# Tuning a minibinder against a Micrococcus metallopeptidase

The target was an M48 family metallopeptidase from Micrococcus, possibly a single domain of it.

Target sequence: MDRPDGREGGRTRRTGQPAADPDGGPADARSDDALLAWAGRLSAAHLGGRARPASVTWSARQRRRWGSCTPARGTIRLSTQLRGMPDWVVAAVLVHELAHLLESGHGPAFRRLVDRYPRYAEAMAFLDGVTFAEGRGRTAPDRWAEDEDAG

Starting binder: SMTAEERLEELLERVKEVALEYLRAGDFKGYDIEGKVDYLAEKVAYVLGISENYAFNLLMDILEELSDEEIEEVFQ

Predicted complex (target, then binder):
């Protein structure tokens, strides 16, 4: 059966579609494979395909950090608190953790990597807003793991 | 000589051992899992001579491999 998927806005389709929208993640990615595939698309689109994690998982146990990365193992964890946020926000967290596979810390080299995702700064502001609303204006805790280990 | 992968696996085992020792000795009422891991990461980092952030991430990797039942047994 030959069924064109139609030309749905924002969602990748087979024939006639522009390049896939790597920033659109699976709506209910419950499998590690779906998250890992999404991370691969984001790496290809924004990081030259250089960041290749071994796994990406949802963590209900990590609630104070949006994401974290163990570069020596190639593992990325995303807080389940990101569920329900816009895909472009979650994509920014993934890009952040993917960049840690290439650069430790948050210095200029790291900043240049994450800034290749056009909505990175916008997403960070969105997340700061979420933290502010939850804390009612208190200084936000560091919700990012800082990865100092080089391996 | 050991490969890098073998050294990493040995490190993970030492992290587990140190973490369990402090976990058994401590009183963690009121801590969420991440708070327990923060505390354990500080101790593991000190004992093993690695950064606290690296210890935290290794502990989280270990935790993610455990079932909810196994976590309940370990963390009470």
């Amino acid at each position: 059966m030959d069924r064109p998927d139609g030309r749905e806005g924002g969602r990748t389709r087979r024939t006639g579609q522009p390049a896939a929208d790597p920033d659109g993640g699976p709506a209910d990615a419950r499998s590690d494979d779906a998250l890992l595939a999404w991370a691969g698309r984001l790496s290809a689109a924004h990081l030259g395909g250089r960041a290749r994690p071994a796994s990406v998982t949802w963590s209900a146990r990590q609630r104070r950090r949006w994401g974290s990365c163990t570069p020596a193992r190639g593992t990325i964890r995303l807080s389940t608190q990101l569920r329900g946020m816009p895909d472009w926000v979650v994509a920014a967290v993934l890009v952040h953790e993917l960049a840690h596979l290439l650069e430790s810390g948050h210095g200029p080299a790291f900043r240049r990597l994450v800034d290749r995702y056009p909505r990175y700064a916008e997403a960070m502001a969105f997340l700061d807003g979420v933290t502010f609303a939850e804390g009612r204006g208190r200084t936000a805790p560091d919700r990012w793991a800082e990865d100092e280990d080089a391996g | 000589s050991m490969t890098a992968e073998e050294r990493l696996e040995e490190l993970l085992e030492r992290v587990k051992e140190v973490a369990l020792e402090y976990l058994r000795a401590g009183d963690f009422k009121g801590y969420d899992i991440e708070g327990k891991v923060d505390y354990l990461a500080e101790k593991v980092a000190y004992v093993l001579g690695i950064s606290e952030n690296y210890a935290f991430n290794l502990l989280m990797d270990i935790l993610e491999e455990l079932s909810d039942e196994e976590i309940e047994e370990v963390f009470q």

All structures and binding effects described here came from computation, and none was measured.

## Helix 3 and the loop after it

The first candidate changed the binder from L to I at position 58 and D to E at position 61, both in helix 3. L58 only grazed target T70 and R73, whereas D61 hydrogen-bonded to target T70 and T75 and formed salt bridges with R73 and R77. The pair was predicted to bind far worse than the starting design, which remained the incumbent. No reliable pose emerged to show which mutation was responsible.

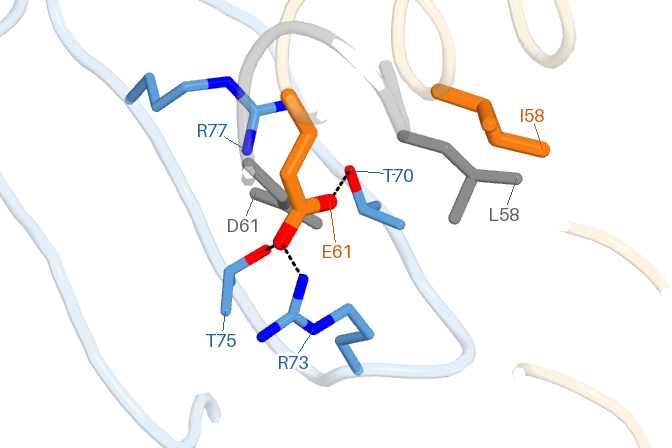
D to E at position 61 and L to I at position 58, with old side chains gray, new ones orange and target T70, R73, T75 and R77 blue. Only one of the repeated predictions is pictured each time, with dashes for its possible hydrogen bonds; the discussion ignores those that don't recur across predictions.

Next came L to M at position 66, a loop residue whose backbone hydrogen-bonded to target R61. Predicted binding was about the same, so the incumbent stayed. Methionine kept that bond, as might be expected of a backbone contact.

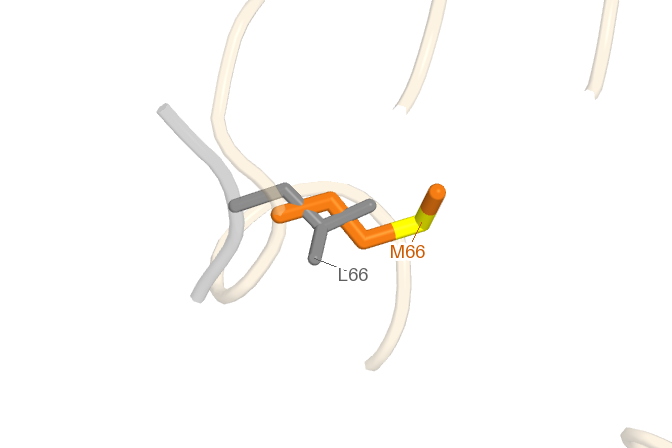
L to M at position 66, with no target residue close enough to draw.

Back in helix 3, M to I at position 60 replaced a side chain lying against target R61, Q62 and R77. This candidate was predicted to bind about as well and was set aside. It adopted a different pose, with I60 touching only R61, so the two side chains were not necessarily equivalent.

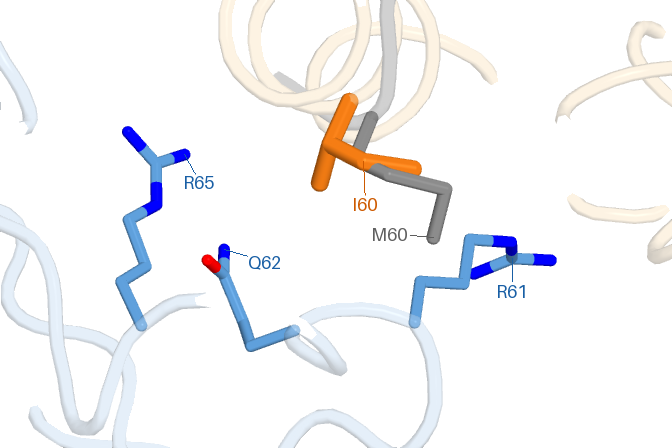
M to I at position 60 near target R61, Q62 and R65, with the old binder laid onto the new pose.

D to E at position 61 returned to the target's threonine and arginine cluster, now with I to L at position 71, a helix 4 residue resting on target R61. The candidate was predicted to bind worse. E61 kept the hydrogen bonds and salt bridges, and L71 still touched R61, but binder N57 lost its contacts with target T70. The longer acid may have displaced its neighbors, though it was not tested alone.

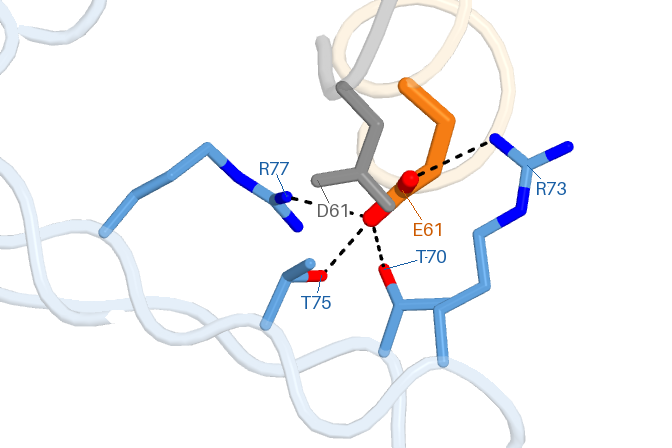
D to E at position 61 among target T70, R73, T75 and R77.

Another candidate combined E to V at position 64 with S to A at position 67. E64, in helix 3, hydrogen-bonded to target S59, lay against R77 and paired with R61, which loop residue S67 just brushed. It was predicted to bind far worse and could not be placed with confidence. Removing an acid from between two arginines was a plausible cause.

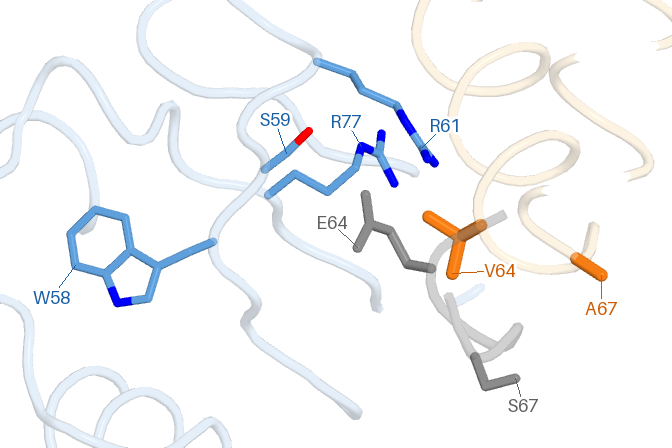
E to V at position 64 and S to A at position 67 near target W58, S59, R61 and R77.

## Helices 1 to 3 along the target's arginines

L to I at position 12 altered a helix 1 contact with target R73, while G to A at position 35 altered a helix 2 residue that skimmed target R64. Predicted binding hardly moved, and neither mutation was kept. I12 still met R73 and A35 made no consistent contact, suggesting room for conservative changes.

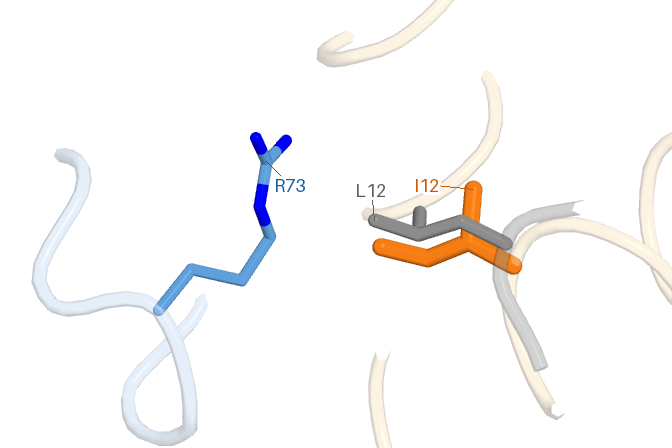
L to I at position 12 beside target R73.

G to K at position 35, near target R64, was then paired with D to N at position 61, the acid bridging target R73 and R77. The result was predicted to bind far worse, with no dependable pose. Both mutations made the binder more positive, which probably suited this arginine-rich surface poorly.

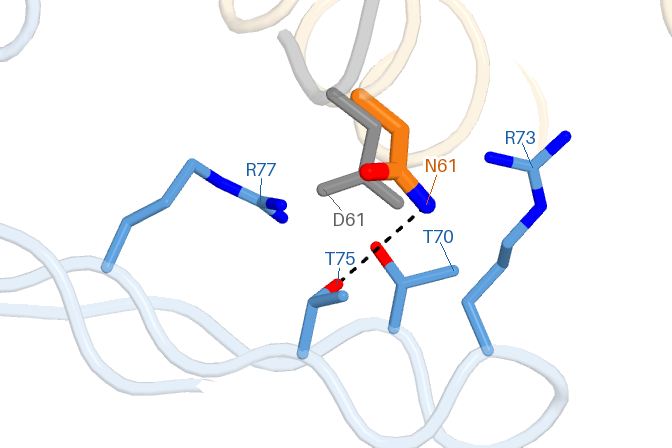
D to N at position 61 with target T70, R73, T75 and R77.

The next mutations were E to K at position 34 and E to D at position 65. In helix 2, E34 lay along target Q62, R63 and R64, hydrogen-bonding to the backbone of both arginines; in helix 3, E65 paired with target R73. This candidate was predicted to bind far worse and yielded no convincing complex. Charge reversal, the shorter acid or both could have been responsible.

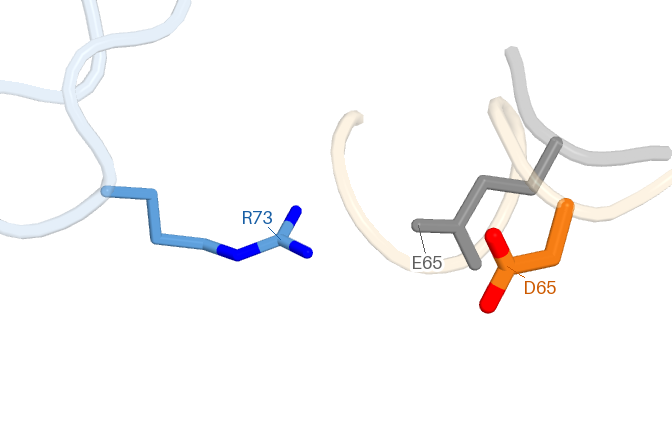
E to D at position 65 near target R73, with the variant laid onto the earlier design's pose.

L to A at position 8 trimmed a helix 1 contact with target R73, and E to F at position 64 replaced the acid beside target S59, R61 and R77. Binding was predicted to be far worse, and the pose was uncertain. As with valine, a nonpolar residue at 64 could not offset the nearby positive charges, although the smaller residue at 8 may also have mattered.

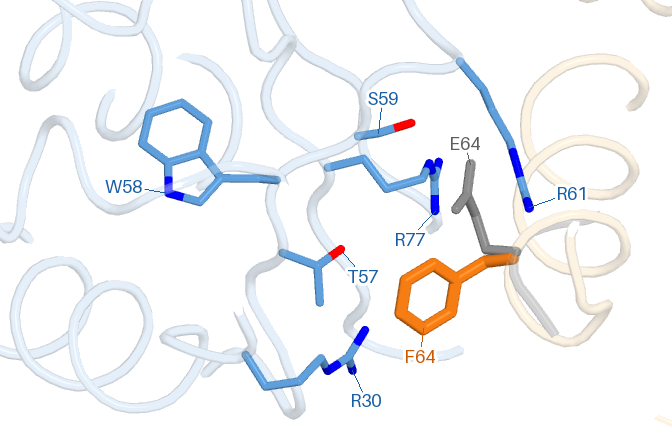
E to F at position 64 near target R30, T57, W58, S59, R61 and R77.

Two side chains were shortened together by L to A at position 12 and M to A at position 60. L12 had leaned on target R73, and M60 on target R61, Q62 and R77. The candidate was predicted to bind far worse, without a trustworthy pose. Isoleucine had been tolerated at each site, so alanine was probably too small at one or both.

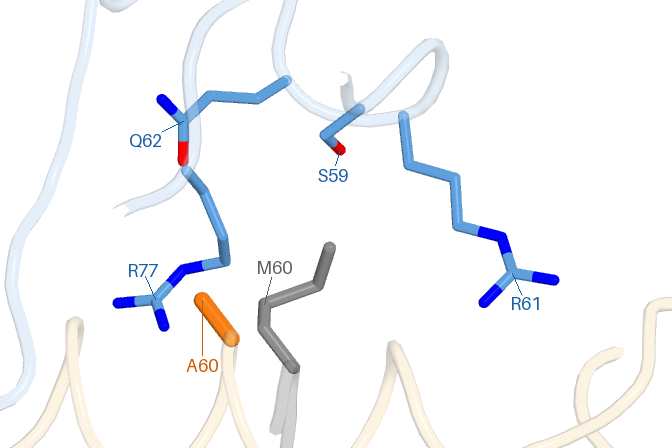
M to A at position 60 near target S59, R61, Q62 and R77.

D to Y at position 38 came with E to D at position 64. D38, in helix 2, formed salt bridges with target R64 and R65, while E64 contacted target S59, R61 and R77. This pair was predicted to bind better and became the incumbent. Y38 lay against R64 and R65 and hydrogen-bonded to the latter, and D64 formed its salt bridge with R77 instead of R61. An aromatic ring offers arginine a broad surface, and aspartate preserved the charge at 64, so either could have helped.

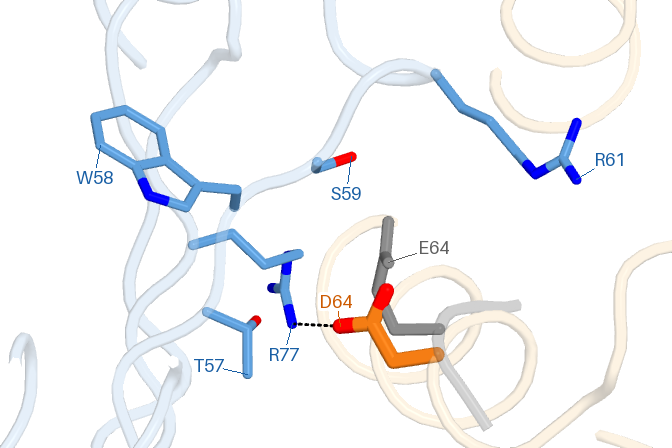
E to D at position 64 near target T57, W58, S59, R61 and R77.

On that background, D to N at position 61 and E to D at position 65 changed two acids that paired with target R73. The candidate was predicted to bind far worse, and no clear pose was found. Neutralizing one acid and shortening the other likely loosened the hold on that arginine.

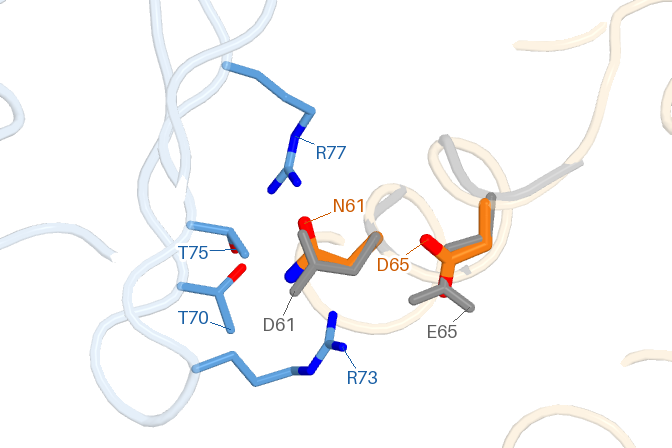
D to N at position 61 and E to D at position 65, laid onto the earlier design's pose near target T70, R73, T75 and R77.

L to M at position 12 and F to L at position 56 exchanged nonpolar residues in helices 1 and 3 that touched target R73 and R65, respectively. Predicted to bind better, this candidate took over as incumbent. Both new residues kept those partners, while target R65 gained a hydrogen bond from binder N57 and lost the one from Y38. The smaller leucine may have let R65 resettle, but the contacts did not clearly explain the gain or separate the mutations.

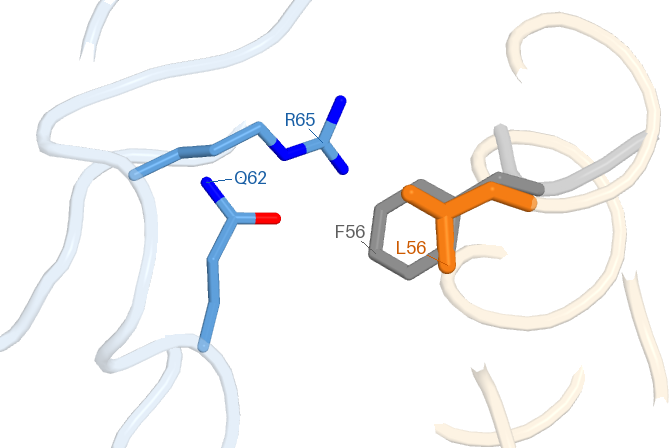
F to L at position 56 beside target Q62 and R65.

## Around target R61 and R73

I to R at position 71 replaced the helix 4 side chain resting on target R61. It was predicted to bind far worse and gave no reliable complex. Repulsion between the two arginines was the simplest explanation.

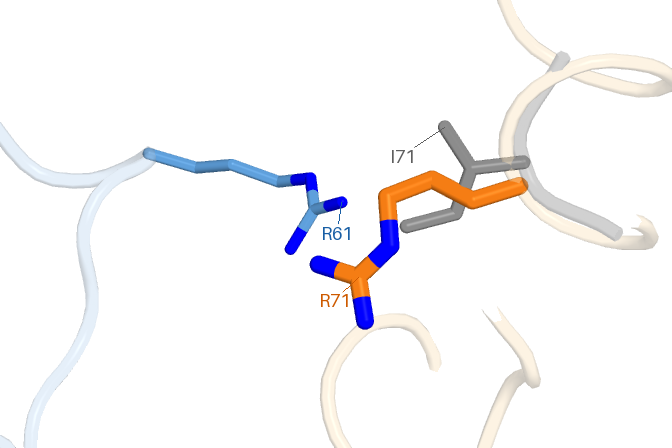
I to R at position 71 near target R61, with the variant laid onto the earlier design's pose.

D to H at position 61 changed only the aspartate that linked target T70, R73, T75 and R77. With this single mutation, the design was predicted to bind far worse, leaving its pose unresolved. Histidine is bulkier and lacks the negative charge; together with the glutamate and asparagine candidates, it suggested that both size and charge mattered.

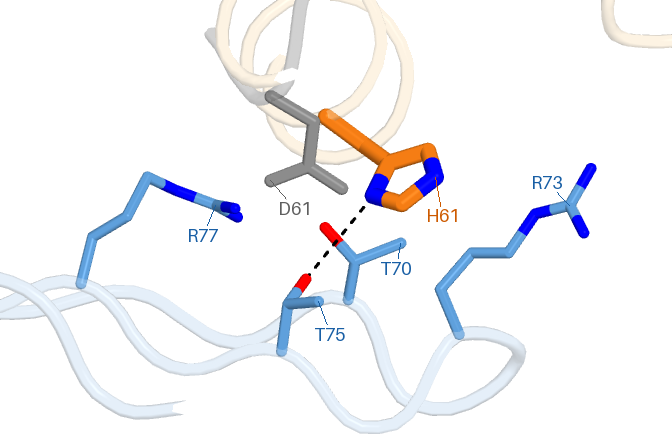
D to H at position 61 among target T70, R73, T75 and R77.

I to V at position 71 removed one carbon from the side chain touching target R61. The candidate was predicted to bind better and became the incumbent. V71 kept the contact, the backbone of binder L63 regained an earlier hydrogen bond to R61, and binder Y54 now touched target D147. A compact, uncharged residue may have given R61 more room than isoleucine or leucine did.

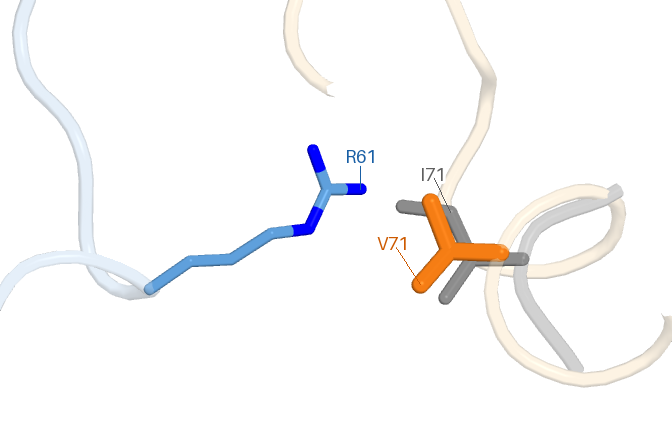
I to V at position 71 beside target R61.

In helix 1, L to I at position 8 accompanied M to E at position 12. Both old residues touched target R73, and L8 also met target A72. The pair was predicted to bind far worse. I8 kept its contacts and E12 formed a salt bridge with R73, but the pose shifted and binder D61 lost its hold on that arginine. The new acid may have competed with a more useful pairing.

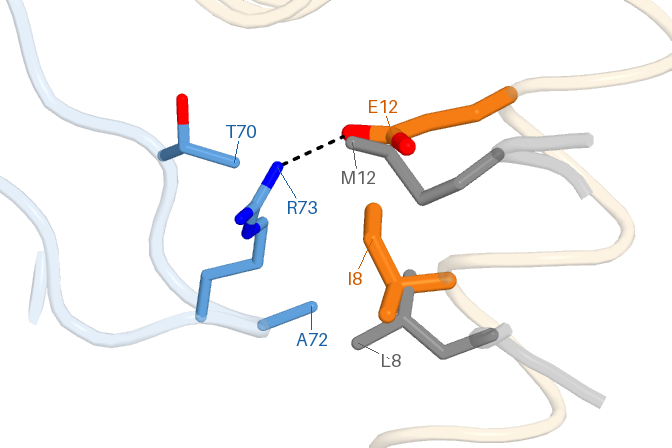
L to I at position 8 and M to E at position 12 near target T70, A72 and R73.

L to F at position 63 enlarged a helix 3 residue whose backbone hydrogen-bonded to target R61. Predicted binding was essentially unchanged, and the incumbent stayed. F63 kept the bond and added packing against R61, perhaps offset by contacts lost at binder N53 and Y54.

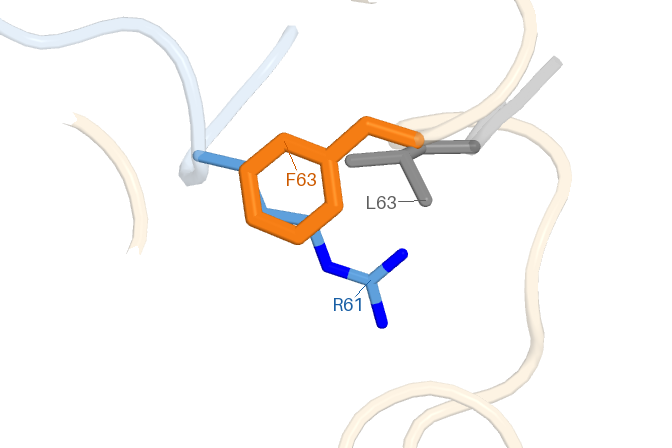
L to F at position 63 beside target R61.

## The whole interface

The best design carried L to M at position 12, D to Y at position 38, F to L at position 56, E to D at position 64 and I to V at position 71. It was predicted to bind far better than the start, with a confidently modelled interface.

Final binder: SMTAEERLEELMERVKEVALEYLRAGDFKGYDIEGKVYYLAEKVAYVLGISENYALNLLMDILDELSDEEVEEVFQ

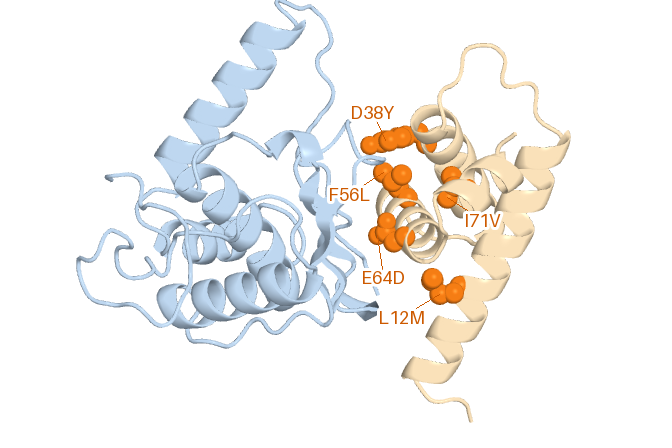
The final complex, with the target pale blue, the binder pale orange and side chains that differ from the start as orange spheres.

The predictions favored a binder that met the target's arginines with well-placed acids and nonpolar packing. The clearest preference was for aspartate at binder position 61, engaging target T70, R73, T75 and R77. Acids at binder positions 34, 64 and 65 also appeared useful, although they were only changed alongside other mutations.

Around those charges, the favored binder had medium to long nonpolar side chains at 8, 12, 56 and 60, tyrosine at 38 against target R64, and a small valine at 71 against target R61. The predictions argued against positive charges facing the arginines, nonpolar residues at 64 and cutting packing residues down to alanine. They also suggested avoiding an extra acid where it could draw target R73 away from binder D61.